The target is a DUF3303 domain-containing protein from Actinomycetota.

Target sequence: MLFHITHTHDEHTCPAHNDEVMSKTFAIVVDTLKENVNEVLGAWVDPPGHQFFFVVDADDTAQIFAGLFPVFDVGTAQVKPVGDFAAMMELRKELTS

Starting binder: QSLREKIEEFAEAAEELEESGSSERYFMKLSFPDPDDPGEEEEFEFELYRENGHLFMRIVHSGNPTEMETPAEDVEKVVEAVLEWAEARQ

The predicted pose of the binder on its target:
Amino acid sequence: MLFHITHTHDEHTCPAHNDEVMSKTFAIVVDTLKENVNEVLGAWVDPPGHQFFFVVDADDTAQIFAGLFPVFDVGTAQVKPVGDFAAMMELRKELTS
Amino acid sequence: QSLREKIEEFAEAAEELEESGSSERYFMKLSFPDPDDPGEEEEFEFELYRENGHLFMRIVHSGNPTEMETPAEDVEKVVEAVLEWAEARQ
């Protein structure tokens, strides 16, 4: 099942303030997700917005929680199940034809 | 109240919220020795609520929330993952 993850940090956890924290938390989060979920489909950053975005394939939300442990104390996260847009459009095409 | 009993009641509350559509919120706190500050405790605050027809879990640690749409069947698994993480840090 696919999940979209938004992680938001603030000025206290920003890389400009603590490169050592960054290397121990944000730099390893993708690898930690890979260890706990089925696949990391993408990872993105919005530096002006203080946000990281991920899309993962996981069996349940507990795997995602475990994957986010490196960044648990350095910001906030929202985790939302999402659908494959192409698969949804293909299904809609079948139902409307 | 034992840790197991707390978790079971929380999971039961999740099933009740999912089935009933109630607007109630259920809370559970778990406390552990802080591995970085001996003699102190760290807390995990868990909250269950419904929003827009979906069950959500909000977990707060060190003032930082994580919000996840969490089916009632996954609630116990998520709590157990937190326990495993907290235990590994001891």
């Amino acid at each position: 099942m696919l999940f979209h993850i938004t992680h938001t940090h603030d000025e206290h956890t920003c890389p400009a303030h603590n490169d050592e924290v960054m290397s121990k938390t944000f730099a390893i989060v993708v690898d930690t997700l890979k260890e706990n979920v089925n696949e990391v489909l993408g990872a993105w950053v919005d530096p002006p917005g203080h946000q990281f975005f991920f899309v993962v394939d996981a069996d349940d939300t507990a795997q995602i929680f475990a994957g986010l442990f490196p960044v648990f104390d350095v910001g906030t996260a929202q985790v939302k199940p999402v659908g494959d847009f192409a698969a949804m459009m293909e299904l809609r095409k079948e139902l409307t034809s | 109240q034992s840790l197991r009993e707390k978790i079971e009641e929380f999971a039961e509350a999740a099933e009740e919220l999912e089935e009933s559509g109630s607007s109630e919120r259920y809370f559970m706190k778990l406390s552990f020795p802080d591995p970085d500050d001996p003699g102190e405790e760290e807390e995990f605050e868990f909250e269950l609520y419904r929003e827009n027809g979906h069950l959500f879990m909000r977990i707060v640690h060190s003032g930082n929330p994580t919000e996840m749409e969490t089916p009632a069947e996954d609630v116990e698994k998520v709590v157990e993952a937190v326990l495993e993480w907290a235990e590994a840090r001891q």

All structures and effects on binding described here come from calculation, not from experiment.

## Variant 1

The binder mutations A81L and V82N make predicted binding far weaker. In the starting design, V82 rests against target F65, while A81 only grazes target A62 and F69. The variant cannot be placed reliably, so a polar amide beside F65 and crowding by leucine are both just possible causes. The starting binder remains the working design.

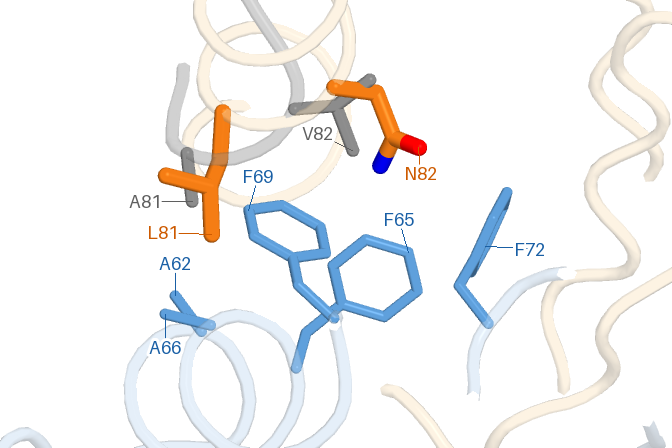
A81L and V82N near target A62, F65 and F69, with old side chains gray, new ones orange and target residues blue. Throughout, dashed lines are the polar contacts of just the one model drawn; the description keeps to bonds found in a majority of the models.

## Variant 2

With E67W and A81L, predicted affinity falls. Binder E67 pairs its backbone with target A77 and V79, joining a binder strand to a target strand. Tryptophan could in principle keep those hydrogen bonds, but no dependable complex emerges to show which enlarged side chain is at fault.

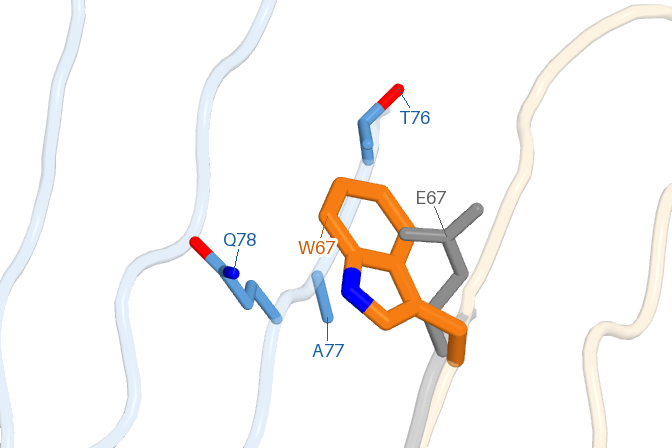
E67W beside target T76, A77 and Q78.

## Variant 3

T66R with A81D is strongly disfavored by the calculation. Binder T66 originally lies against target A77, and binder A81 borders target A62 and F69. Both mutations bring charge toward nonpolar surface, where shedding water is probably costly, though the new arrangement is uncertain.

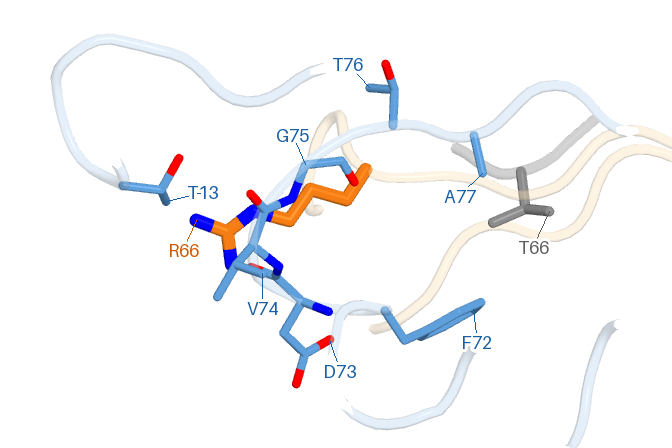
T66R, overlaid on the earlier design's pose, near target F72, T76 and A77.

## Variant 4

Pairing I59L with M68E sends predicted affinity down sharply. Binder I59 covers target F65 and F72, and binder M68 meets target F65 and V79. A carboxylate in this hydrophobic patch is the likelier problem, but without a trustworthy model, leucine's different branching cannot be excluded.

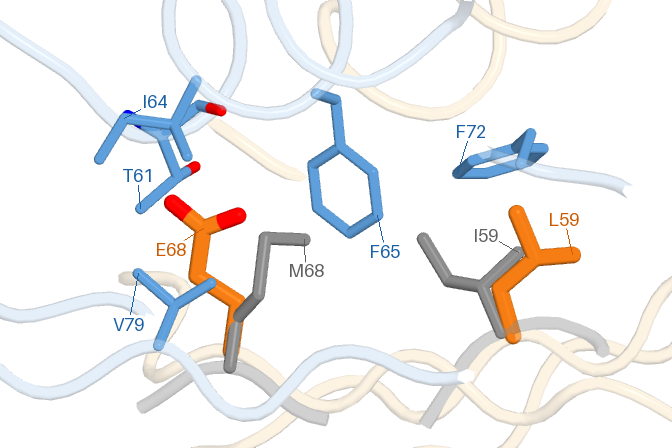
M68E and I59L with target F65, F72 and V79.

## Variant 5

T66I and W85A together are predicted to weaken binding. Alanine removes the binder indole that leans on target F69, while isoleucine replaces the threonine next to target A77. Lost cover over F69 could explain the result, although the binding geometry is unresolved.

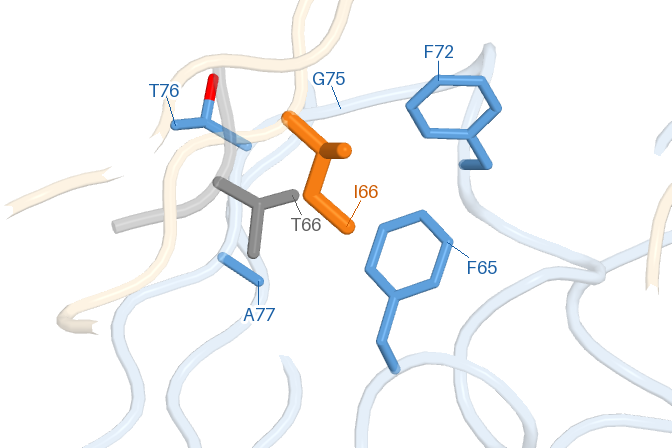
T66I among target F65, F72 and A77.

## Variant 6

The variant carrying E67Q and K77G is inferior by the score. Glycine cannot make binder K77's salt bridge to target D60, and it also tends to loosen helices. Glutamine could retain the backbone pairing at binder position 67, but the model is too uncertain to confirm that.

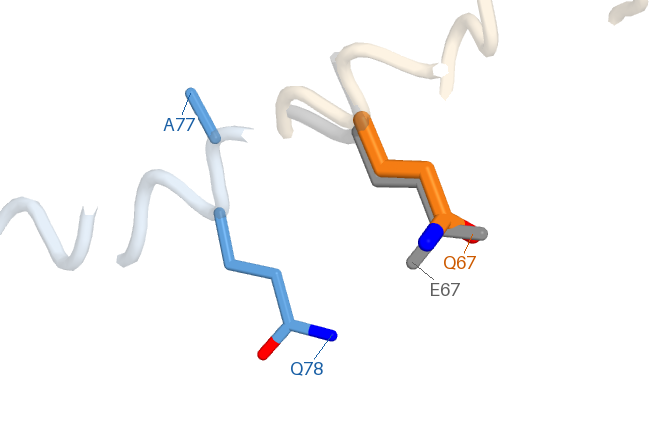
E67Q alongside target A77 and Q78.

## Variant 7

Predicted binding is weaker with H61S and E69Q. Binder H61 touches target F72 and hydrogen-bonds to target D73; binder E69 pairs with the backbone of target V79 and contacts target P81. No reliable placement shows which of these interactions survive.

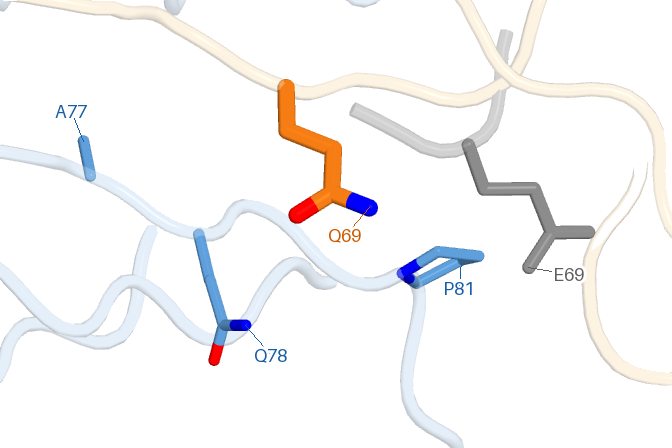
E69Q, superimposed on the earlier design's pose, near target Q78 and P81.

## Variant 8

With F46A and M68L, predicted affinity rises, and this becomes the working design. Binder position 46 makes no lasting target contact as either residue. Binder L68 keeps methionine's contact with target V79 but gives up target F65, while binder T70, in the adjoining loop, now touches and hydrogen-bonds to target T61. The smaller or shorter side chains may let the strand's end settle differently, though neither mutation can be credited alone.

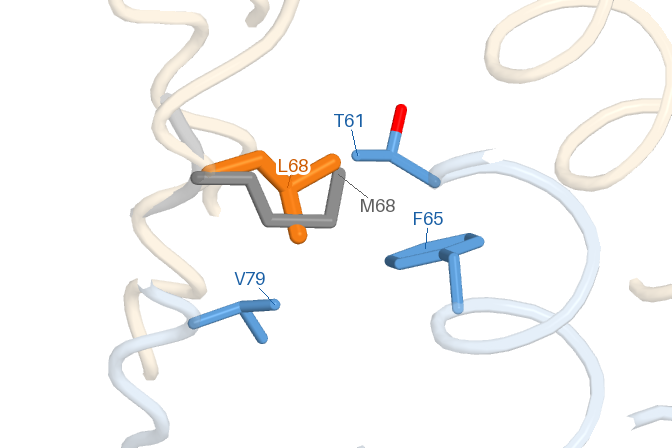
M68L with target T61, F65 and V79.

## Variant 9

Adding I59A and N64S gives a variant far inferior by the score. In the working design, I59 contacts target F65, and N64 hydrogen-bonds to the backbone of target D73 while lying against target G75. Both replacements are shorter and may fall out of reach, but the calculation finds no convincing complex.

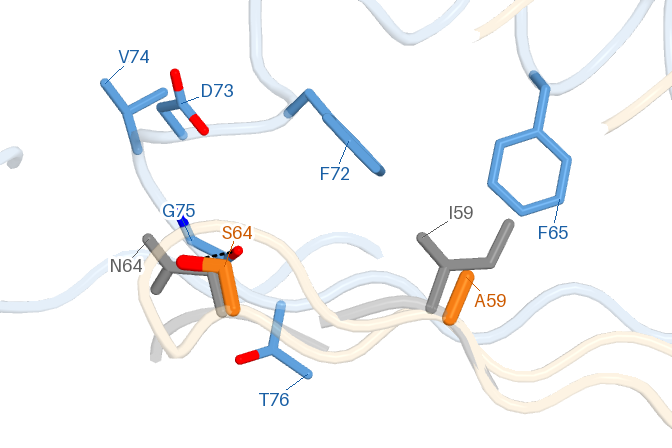
N64S and I59A near target F65, D73 and G75.

## Variant 10

The calculation disfavors E67R combined with R89Y. Binder R67 preserves the backbone bonds to target A77 and V79, and binder Y89 settles against target F69, whereas the original arginine only brushed target D73. These contacts do not explain the loss.

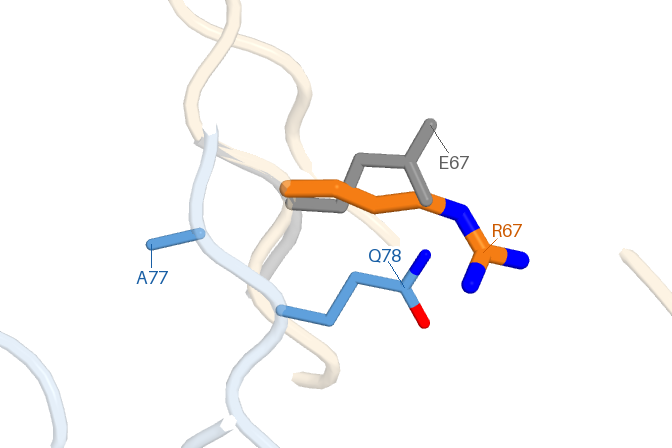
E67R next to target A77 and Q78.

## Variant 11

H61S and P65A together are predicted to strengthen binding, and both join the working design. Binder S61 still touches target F72 but loses histidine's hydrogen bond to target D73. Binder A65 keeps its backbone pairing with target A77 and trades proline's packing against target T76 for a backbone hydrogen bond to that residue. Nearby, binder N64 gains a bond to the backbone of target G75, and binder T66 reaches target F72.

Alanine has the backbone NH that proline lacks, which plausibly suits a pairing strand. H61S also appeared in the disfavored variant 7, with another partner and background, so its own contribution is unclear.

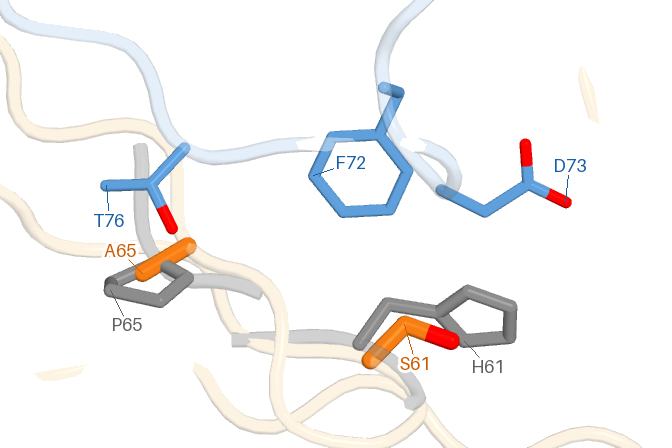
P65A and H61S with target F72, D73 and T76.

## Variant 12

E67D plus A81L makes predicted affinity fall steeply. Binder D67 holds the strand pairing and adds contact with target Q78, while binder L81 presses on target A62, F65 and F69, which alanine only skimmed. Binder E69 gains a backbone bond to target T61, and binder K77 meets target A62. However, binder T70 loses its hold on target T61, and E69 no longer lies against target K80. Leucine may wedge the helix into a poorer position, consistent with the earlier A81L variants, though it is never tested alone.

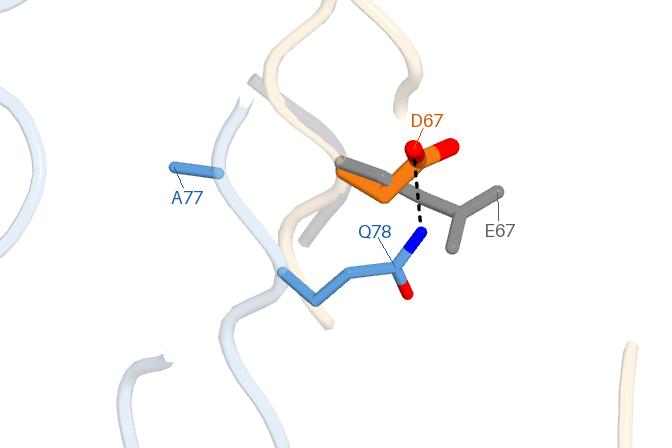
E67D beside target A77 and Q78.

## Variant 13

Introducing E43D and I59V leaves predicted binding weaker. Binder position 43 has no persistent target contact before or after. Binder V59 still meets target F65 and F72, while contact with target T61 is lost by binder V78 and gained by binder L68. Valine, one carbon smaller, may fill the space by the two rings less well.

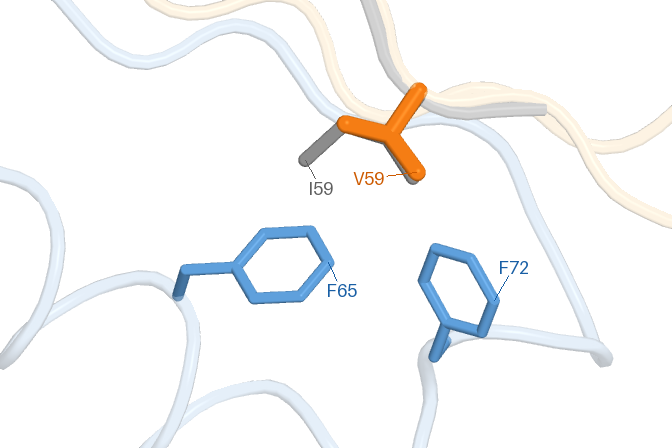
I59V against target F65 and F72.

## Variant 14

T70V with V82D is predicted to weaken binding greatly. Valine matches the shape of binder T70 but has no hydroxyl to offer target T61, and aspartate puts a charge where binder V82 met target F65. The complex is poorly defined, but as in variant 1, a polar residue at position 82 seems ill suited to that ring.

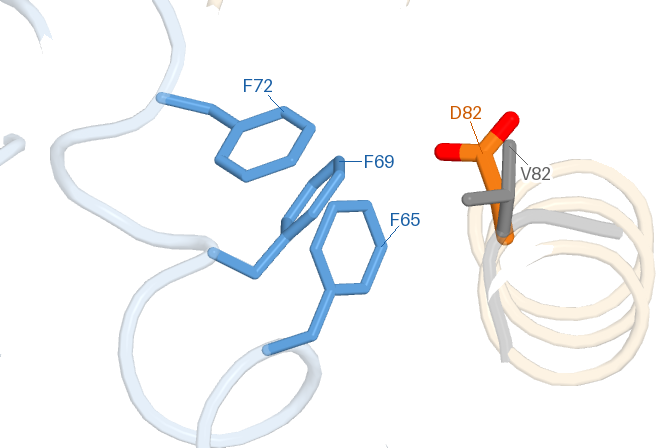
V82D near target F65, F69 and F72.

## Variant 15

With N64V and A81G, predicted binding is much weaker. Valine lacks the amide of binder N64, a residue that hydrogen-bonds to the backbone of target D73 and G75. Glycine removes a methyl group lightly touching the target helix and may destabilize the binder's own. No credible structure is available to separate these effects.

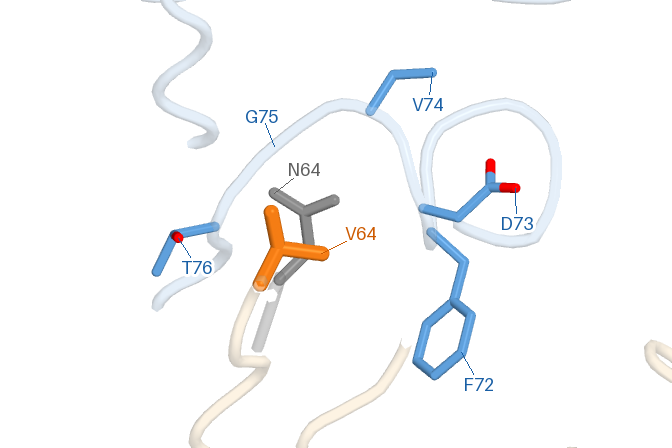
N64V at target D73, V74 and G75.

## Variant 16

The combination of N64R and E67Q is inferior by the score. Binder R64 forms a salt bridge with target D10 and lies along target D73, V74 and G75, but asparagine's bonds to that loop disappear, as does the bond from binder A65 to target T76. Binder Q67 keeps the strand pairing. The new ion pair apparently does not repay the lost hydrogen bonds, though E67Q may contribute.

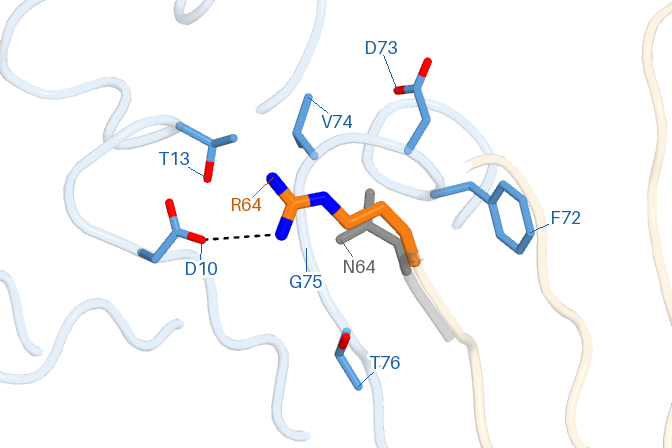
N64R with target D10, D73, V74 and G75.

## Variant 17

T66I with W85L is favored by the calculation, and both mutations are kept. Binder I66 retains target F65 and F72 and exchanges target A77 for target L68. Binder L85 spans target F65, A66 and F69, where tryptophan engaged only F69. Binder R89 now rests on target F69 and forms a salt bridge with target D73, although binder E42 also approaches that aspartate, a possible repulsion.

T66I was disfavored alongside W85A in variant 5. That suggests position 85 needs substantial hydrophobic bulk, but the background has changed too.

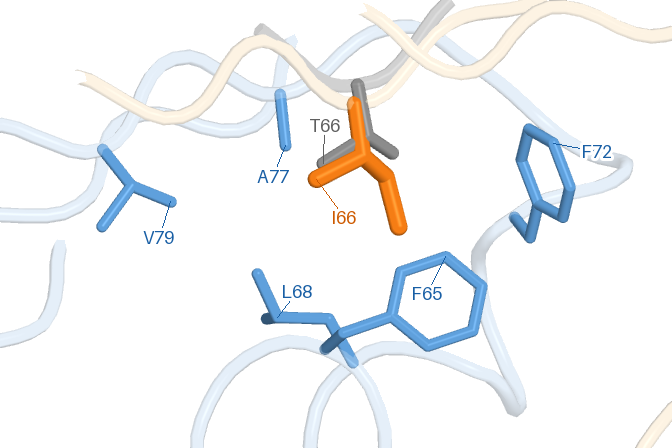
T66I among target F65, L68, F72 and A77.

## What the predictions favor

Variant 17 is the best design overall, with predicted binding far stronger than at the start. It carries F46A, H61S, P65A, T66I, M68L and W85L.

Final binder: QSLREKIEEFAEAAEELEESGSSERYFMKLSFPDPDDPGEEEEFEAELYRENGHLFMRIVSSGNAIELETPAEDVEKVVEAVLELAEARQ

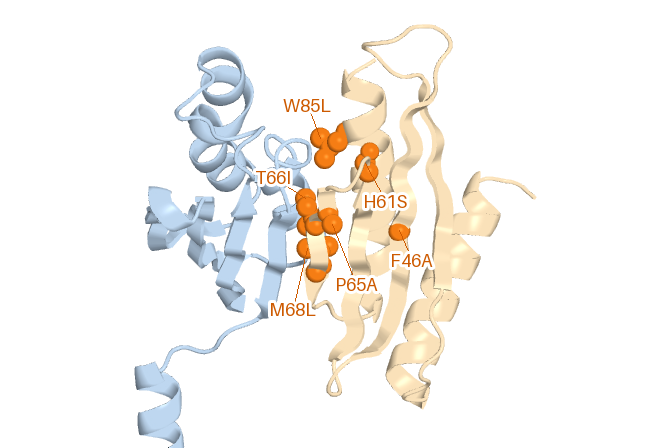
The final complex, with the target pale blue, the binder pale orange and side chains that differ from the start as orange spheres.

The predictions favor a binder strand whose backbone, at positions 65, 67 and 69, pairs with target A77 and V79. Because mutations always came in pairs, individual preferences are inferences. Binder position 65 appears to benefit from a free backbone NH, and every variant replacing binder E67 was disfavored, even when pairing survived. Polar binder residues secure the ends: asparagine at 64 for the backbone of target D73 and G75, threonine at 70 for target T61, and lysine at 77 for target D60.

Beside the strand, target F65, F69 and F72 are best covered, in these models, mainly by branched aliphatic side chains: binder I59, I66, V78, V82 and L85, supported by F44 and R89. Binder L68 extends this surface to target V79, and alanine remains preferred at binder position 81. The calculations argue against new polar or charged groups at binder positions 68, 81 and 82, arginine at 66, trimming I59, glycine in the contacting helix, and extra contacts bought at the cost of the hydrogen bonds at either end of the strand.